An isoleucine on a loop of the target, a protein-tyrosine-phosphatase from Pasteurella, lies against two helices of a 94-residue minibinder. All structures described here are computed, and every statement about binding rests on a prediction for the interface, not on a measurement.

Target sequence: MFENILVVCMGNICRSPVGEKLLQYYFPEKKIISAGIVVEESGLVGKTADPKMIQIAKQSNLDISSHLAQQVTTIHCNQAELILVMDKGQIELVHQLCPASIGKVMLFGHWLIPQLEIPDPYKKDISIYDSVYKKLELAAYHWKQKL

Starting binder: SERMREYIRRIQKAETVEDLYKIYKEFLKEDNSPEEKDIFQIAAMLLNIRKLKREHGSSYVKQFFELMEEAIEEVEDEEARRELEETLERIKRE

Folding the sequences together gives this model.
């Protein structure tokens, strides 16, 4: 069930690469990828994950250093059975960008009570990156319990 | 609400991505509460589950049904909740 999962954030360098690798760790048999909504317009295509996030993930034995940022496309949305986004605004952005995503989009933090929106740590203090990583880790653990 | 009940029924009749997108654009033009957005999302997810069941069989979507049951229980709008429940039961029987 949900054999093809797409994890989305705005830039595909901080949040969605972590979410991708956490879920891939829990579900080695699934196809799990990540992409970003504004990667092309932000000049991020092909960039690695944010160095601060690579460092924090490594402290928890999660390796995201091989990740390369990619723009979310209609092909990604068509192939995905589930699309996970970081906040409610991204739900509508993905629907408008990829109409085939309608009915496939949920929050990465959906299973927390209240549902958790995961803020963008980009260019902020390392403590914010750590806080965001912990939120991603908790949300991914809840997905492990549901999938 | 009768409005949301009608959206649920219209969504289930969508045959193409374009059909569903037209319904979605109409919904976006209206002023929708957070719960009304959730109801639309659940209805669209049920449509996709029906398609997955037809393609892969009942065992592939079994956990989807459980997830949808939990989501539908949280819907406070009684007319919408009942319509979603009936929709889910129809999908299970197909």
């Amino acid at each position: 069930m949900f054999e093809n999962i797409l994890v989305v954030c705005m830039g595909n360098i901080c949040r969605s690469p972590v979410g991708e690798k956490l879920l891939q760790y829990y579900f080695p048999e699934k196809k799990i990828i990540s992409a970003g909504i504004v990667v092309e317009e932000s000049g991020l295509v092909g960039k690695t994950a944010d160095p601060k996030m690579i460092q924090i993930a490594k402290q928890s034995n999660l390796d995201i250093s091989s990740h390369l940022a990619q723009q979310v496309t209609t092909i990604h949305c068509n192939q995905a059975e589930l699309i996970l986004v970081m906040d409610k605004g991204q739900i509508e952005l993905v629907h408008q960008l990829c109409p085939a995503s309608i009915g496939k989009v949920m929050l990465f933090g959906h299973w927390l009570i209240p549902q958790l929106e995961i803020p963008d740590p980009y260019k902020k203090d390392i403590s914010i990156y750590d806080s965001v990583y912990k939120k991603l880790e908790l949300a991914a653990y809840h997905w492990k319990q549901k999938l | 609400s009768e409005r949301m009940r009608e959206y649920i029924r219209r969504i289930q009749k969508a045959e193409t991505v374009e059909d569903l997108y037209k319904i979605y654009k109409e919904f976006l033009k209206e002023d929708n509460s957070p719960e009304e957005k959730d109801i639309f999302q659940i209805a669209a997810m049920l449509l996709n589950i029906r398609k997955l069941k037809r393609e892969h069989g009942s065992s592939y979507v079994k956990q989807f049904f459980e997830l949808m049951e939990e989501a539908i229980e949280e819907v406070e709008d009684e007319e919408a909740r009942r319509e979603l429940e009936e929709t889910l039961e129809r999908i299970k029987r197909e």

That isoleucine, I102, meets the binder's helices 2 and 3, while helix 4 lies across the target's N-terminus and reaches W111 and K146. Each mutant is made from, and compared with, the template, meaning the best design up to that point.

## Mutant 1: M45F, S59E, L67I

With M45F, S59E and L67I in place, predicted binding rises. On helix 3, M45 touches the target's G103 and M106, whereas F45 also covers L82, K104 and V105. A broad, rigid ring plausibly suits this largely nonpolar patch. On helix 4, I67 keeps the target's W111 and exchanges K146 for F2, while position 59 makes no lasting contact before or after. No substitution can be credited alone, and all three enter the template.

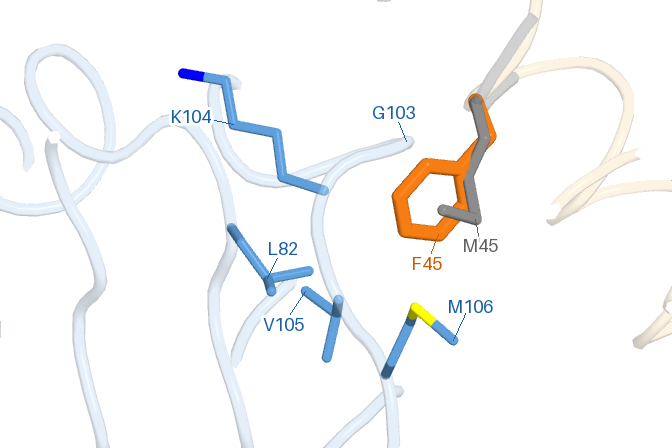
M45F beside L82 and G103 to M106, with the old side chain gray, the new one orange and target residues blue. Throughout, dashed lines are the polar contacts of just the one model drawn; the discussion ignores those that don't recur across predictions.

## Mutant 2: V17F, Y60R, F64Y

If the binder is edited by V17F, Y60R and F64Y, it is expected to bind much less strongly. V17, on helix 2, rests against the target's P99 and A100, a contact the bulkier phenylalanine loses. On helix 4, R60 forms a salt bridge with the target's E81 but gives up the tyrosine's packing against M1, E3 and E81. Y64 keeps the target's F2 and adds M1. Lost packing may outweigh the new charge pair, and the template is retained.

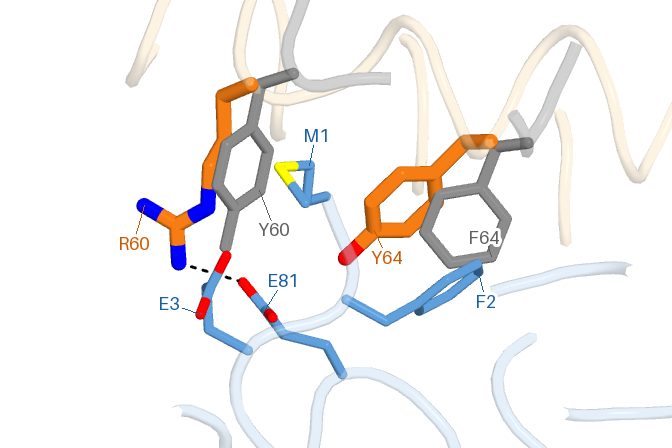
Y60R and F64Y with the target's M1, F2, E3 and E81.

## Mutant 3: A44P, F45H, F64W

The A44P, F45H, F64W mutant is predicted to be far less able to bind. H45 hydrogen-bonds to the target backbone at G103 and V105 but leaves L82, which W64 now reaches. P44 still touches the target's I102, yet the binder's N48 loses its backbone bonds to I102 and G103. Proline may distort helix 3, although its effect is not isolated.

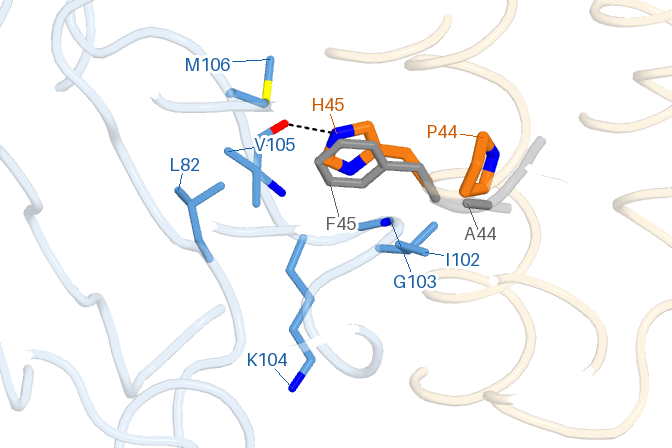
F45H and A44P with the target's L82 and I102 to M106.

## Mutant 4: A44G

With A44G in place, computed binding stays about level. The alanine methyl sits against the target's I102, whereas glycine only grazes G103. The methyl thus appears dispensable, but removing it brings no clear benefit, and the template keeps alanine.

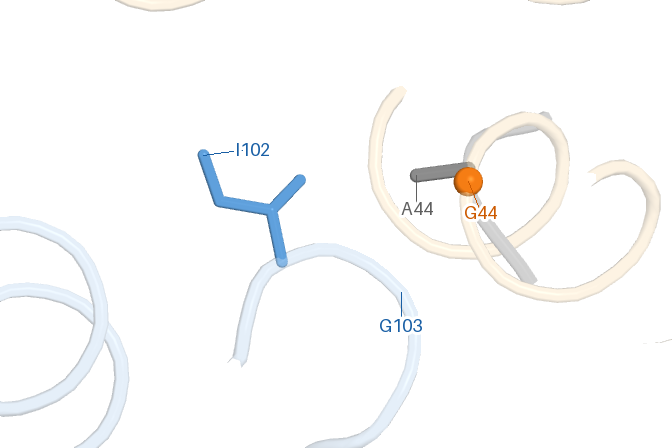
A44G beside the target's I102 and G103.

## Mutant 5: F45W, N48D, L52F

Edited by F45W, N48D and L52F, the binder is expected to bind far less strongly. No reliable arrangement of the complex emerges, so the new contacts are unknown. Aspartate lacks the amide NH2 with which N48 can donate hydrogen bonds to the target's backbone. The larger rings might also crowd the target, near M106 for W45 and E81 for F52.

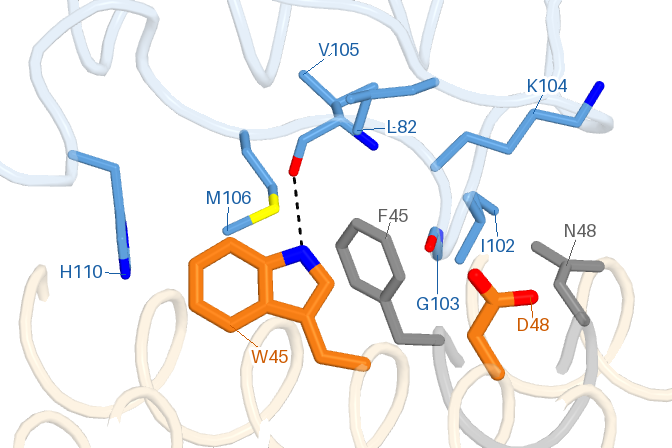
F45W and N48D with the target's L82, I102 to M106, and H110.

## Mutant 6: L20N, L52F, I67D

The L20N, L52F, I67D mutant is modelled as much less able to bind, and its placement is likewise uncertain. In the template, L20 meets the target's I102, L52 meets E81, and I67 meets F2 and W111. Putting an amide and a charge at two hydrophobic contacts probably costs packing and desolvation energy, though F52 may contribute too.

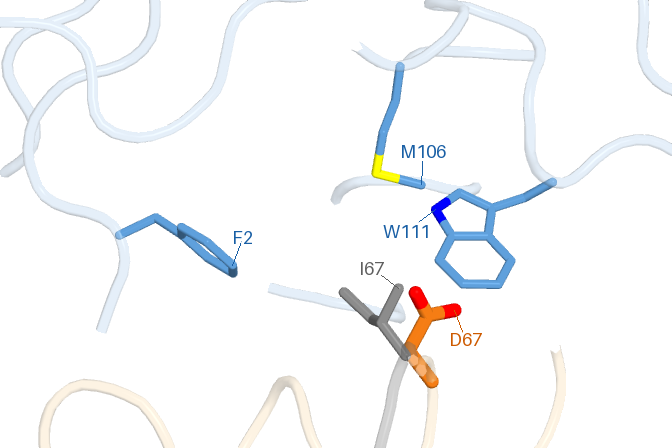
I67D, laid onto the template's pose, with the target's F2, M106 and W111.

## Mutant 7: Y24Q, A44L, F45L

With Y24Q, A44L and F45L in place, predicted binding falls steeply. Q24, on helix 2, hydrogen-bonds to the target's H95 but loses the tyrosine's contact with I102. L44 still meets I102, while L45 retains only M106 of the patch that phenylalanine covers. The binder's N48 loses its bond to I102, and K37 its salt bridge with the target's E92, suggesting that helix 3 sits differently.

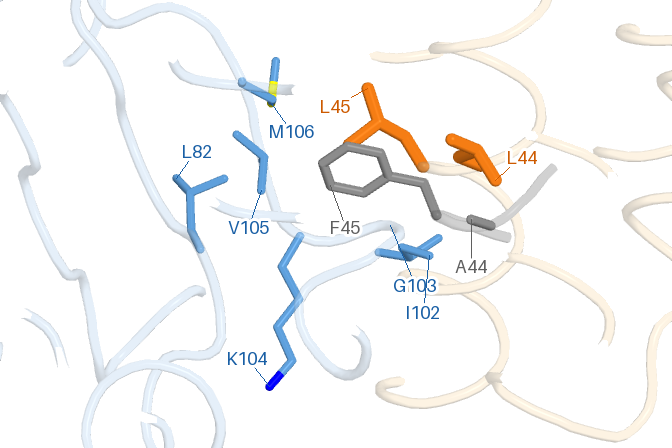
F45L and A44L with the target's L82 and I102 to M106.

## Mutant 8: A44V

If A44V alone is introduced, the binder is expected to bind much less strongly. Valine touches the target's G103 as well as I102, but the binder's N48 loses its bond to I102, and I67 parts from the target's F2. Since glycine is tolerated, the likely explanation is steric: a branched side chain props helix 3 away from the loop.

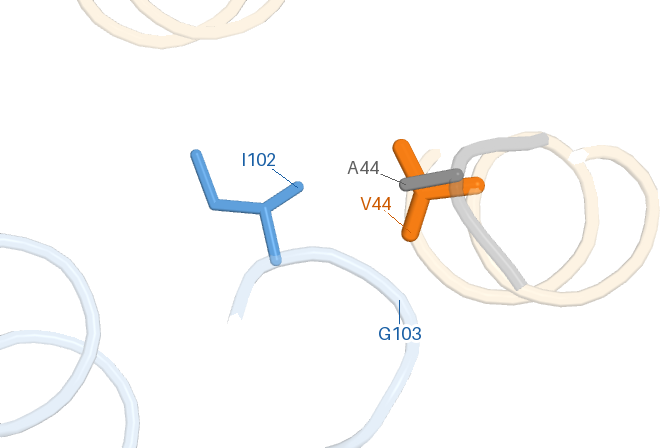
A44V beside the target's I102 and G103.

## Mutant 9: L20F, Q41M, F64Y

The combination of L20F, Q41M and F64Y is predicted to leave the binder far less able to bind, with no dependable model of the complex. Methionine cannot reproduce the hydrogen bond from Q41, on helix 3, to the target's V105 backbone. F20 adds bulk beside the target's I102, and Y64 a hydroxyl near F2. Which matters most is unresolved.

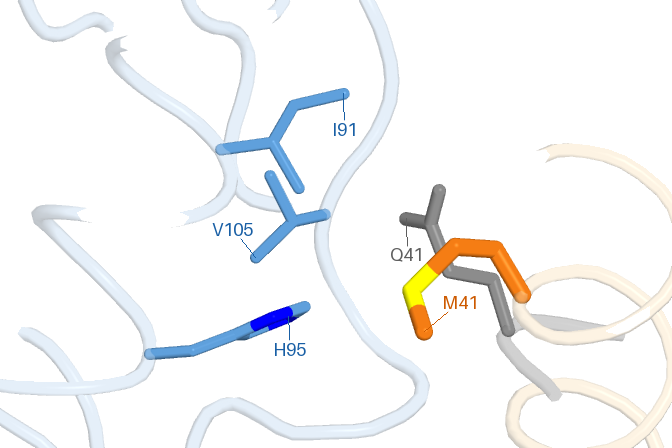
Q41M with the target's I91, H95 and V105.

## Mutant 10: Y21F

With Y21F in place, modelled binding is essentially unchanged. Either ring, projecting from helix 2, rests on the target's P99, so the hydroxyl seems to add little. The template keeps tyrosine.

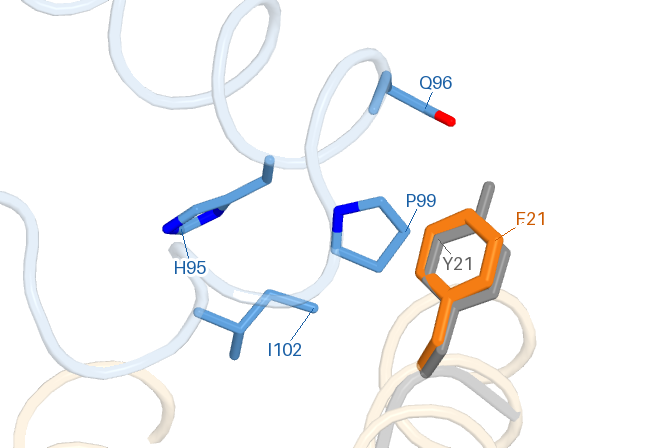
Y21F with the target's H95, Q96, P99 and I102.

## Mutant 11: K37E, A44H, Q63R

Edited by K37E, A44H and Q63R, the binder should, by prediction, bind far less strongly. Reversing the charge at 37 exchanges a salt bridge with the target's E92 for one with K88. On helix 4, R63 leaves the target's L147 for M1 and K146, bonding to the backbone of Q145 and K146. H44 still touches I102, but the binder again loses the contacts lost with A44V, and F45 slips off the target's V105. Crowding at 44 is a plausible cause that the new polar contacts do not offset.

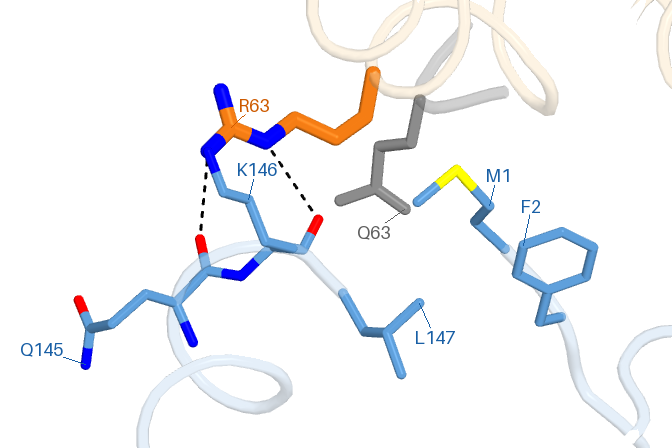
Q63R with the target's M1, F2, Q145, K146 and L147.

## Mutant 12: N48S

The N48S mutant is computed to be less able to bind. Asparagine hydrogen-bonds to the target's backbone at both I102 and G103, whereas the shorter serine reaches only G103. This isolated substitution suggests that the bond to I102 matters, and that its loss contributes to the larger declines seen with bulkier residues at 44.

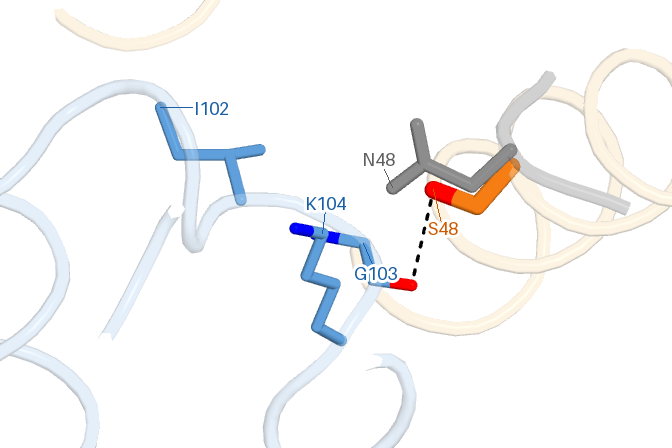
N48S with the target's I102, G103 and K104.

## Mutant 13: Y24F, A44M, F45Y

With Y24F, A44M and F45Y in place, predicted binding drops sharply, and the binder cannot be placed with confidence. F24 removes a hydroxyl near the target's H95, Y45 brings one to the patch around L82 and M106, and M44 adds bulk against I102. The last fits the earlier pattern of crowding, but the effects cannot be separated.

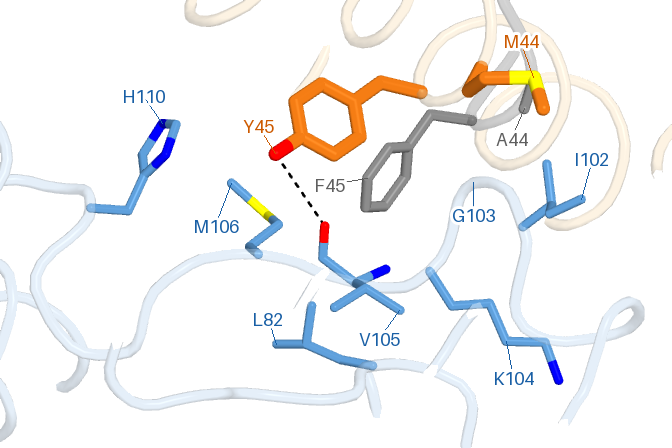
F45Y and A44M with the target's L82, I102 to M106, and H110.

## Mutant 14: Q63Y

If the binder is edited by Q63Y, it is expected to bind less strongly. Glutamine lies against the target's C-terminal L147, whereas tyrosine touches M1 instead. Arginine also leaves L147, so that contact may be useful, though the contacts alone do not show why the exchange is unfavorable.

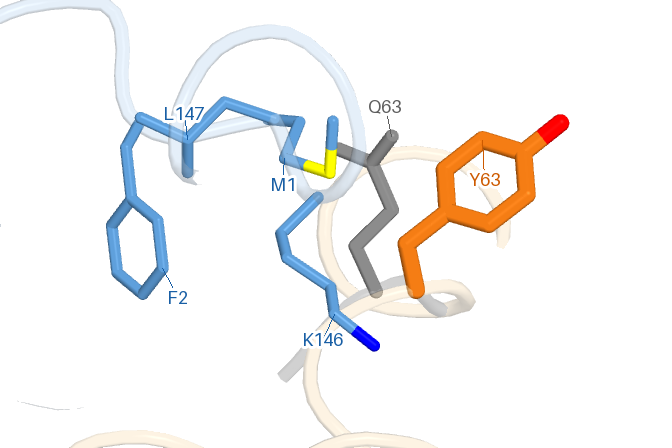
Q63Y with the target's M1, F2, K146 and L147.

## Mutant 15: A71L

The A71L mutant is predicted to be better able to bind. A71, on helix 4, makes no persistent contact, while leucine reaches the target's M106 and H110. It probably fills vacant space and extends the hydrophobic cluster in which the binder's F45 already meets M106. The binder's Y21 also gains contact with the target's I102. This mutant becomes the template.

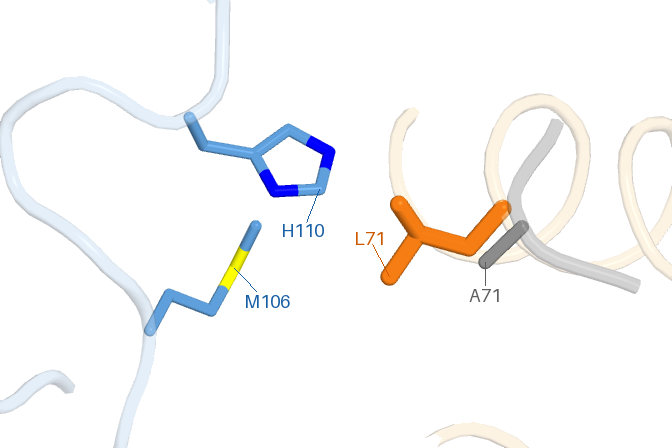
A71L with the target's M106 and H110.

## Mutant 16: Y21A

With Y21A in place, computed binding holds roughly steady. Tyrosine lies against the target's P99 and I102, which alanine scarcely reaches, and the binder's E70 gains contact with the target's W111. Taken with Y21F, this suggests that the ring contributes little despite touching the target. The substitution is not carried forward.

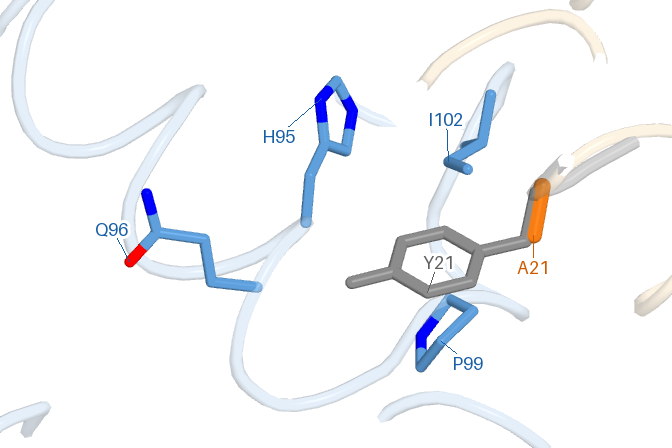
Y21A with the target's H95, Q96, P99 and I102.

## Mutant 17: L52M, F64L, E78P

Edited by L52M, F64L and E78P, the binder is expected to bind about as strongly. M52 meets the target's E81 as leucine does, and L64 keeps F2 while adding M1. Position 78, on helix 5, has no stable contact either way, and the binder's I67 loses a contact with the target's M106. Similar nonpolar side chains seem acceptable at 52 and 64, although offsetting effects are possible. The template is unchanged.

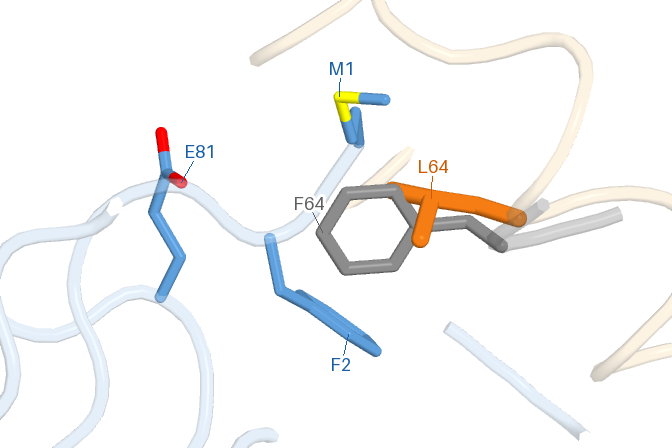
F64L with the target's M1, F2 and E81.

## Mutant 18: Q41R

The Q41R mutant is modelled as about equally able to bind. In the current template, Q41 hydrogen-bonds to the target's H95. Arginine instead lies along I91 and H95, while the binder's Y24 gains a hydrogen bond to the target's E92. These contacts may compensate for the lost bond, and glutamine is retained.

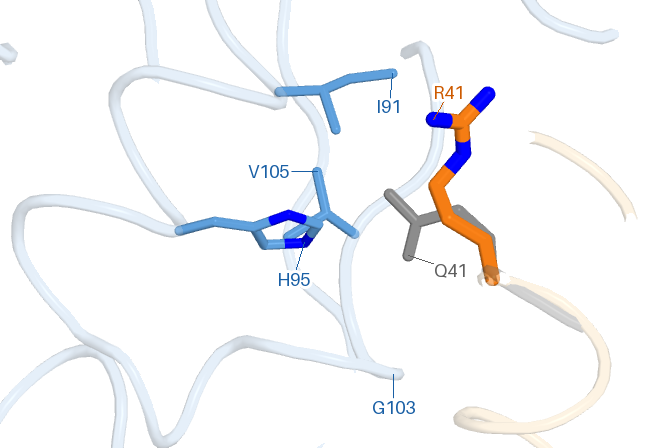
Q41R with the target's I91, H95, G103 and V105.

## The resulting design

The best design is mutant 15, which carries M45F, S59E, L67I and A71L. Its interface is modelled with confidence, and it is predicted to bind better than the starting binder.

Final binder: SERMREYIRRIQKAETVEDLYKIYKEFLKEDNSPEEKDIFQIAAFLLNIRKLKREHGSEYVKQFFEIMEELIEEVEDEEARRELEETLERIKRE

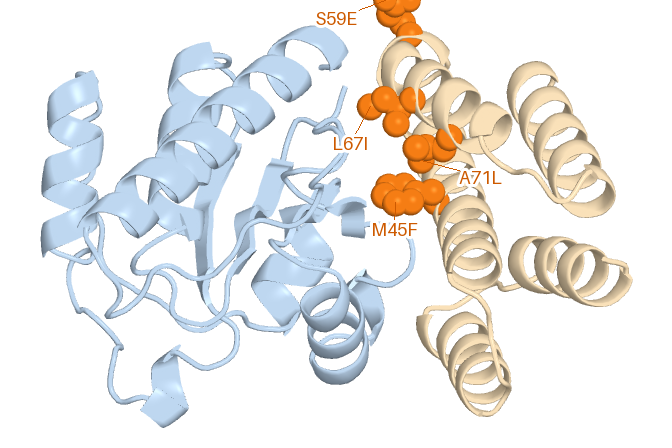
The final complex, with the target pale blue, the binder pale orange and side chains that differ from the start as orange spheres.

The predictions favor a close approach of helix 3 to the target's I102 and G103. This calls for alanine or glycine at binder position 44, and asparagine at 48 to hydrogen-bond with the loop's backbone. They also favor hydrophobic cover around the target's M106, from phenylalanine at 45, isoleucine at 67 and leucine at 71, of which only the last is tested alone.

Around this center, glutamine is preferred to tyrosine at binder position 63, near the target's L147. V17, L20, Y24, K37 and Y60 are sensible to retain on the binder, although they are changed only in combinations. Position 21 tolerates phenylalanine or alanine, 41 accepts arginine, and 52 and 64 accept methionine and leucine together.

The clearest things to avoid are added bulk at 44 and a shortened side chain at 48. Less certainly, the predictions disfavor polar or charged groups at the hydrophobic contacts made by 20, 45 and 67, and new salt bridges or hydrogen bonds gained at the expense of close packing against the target.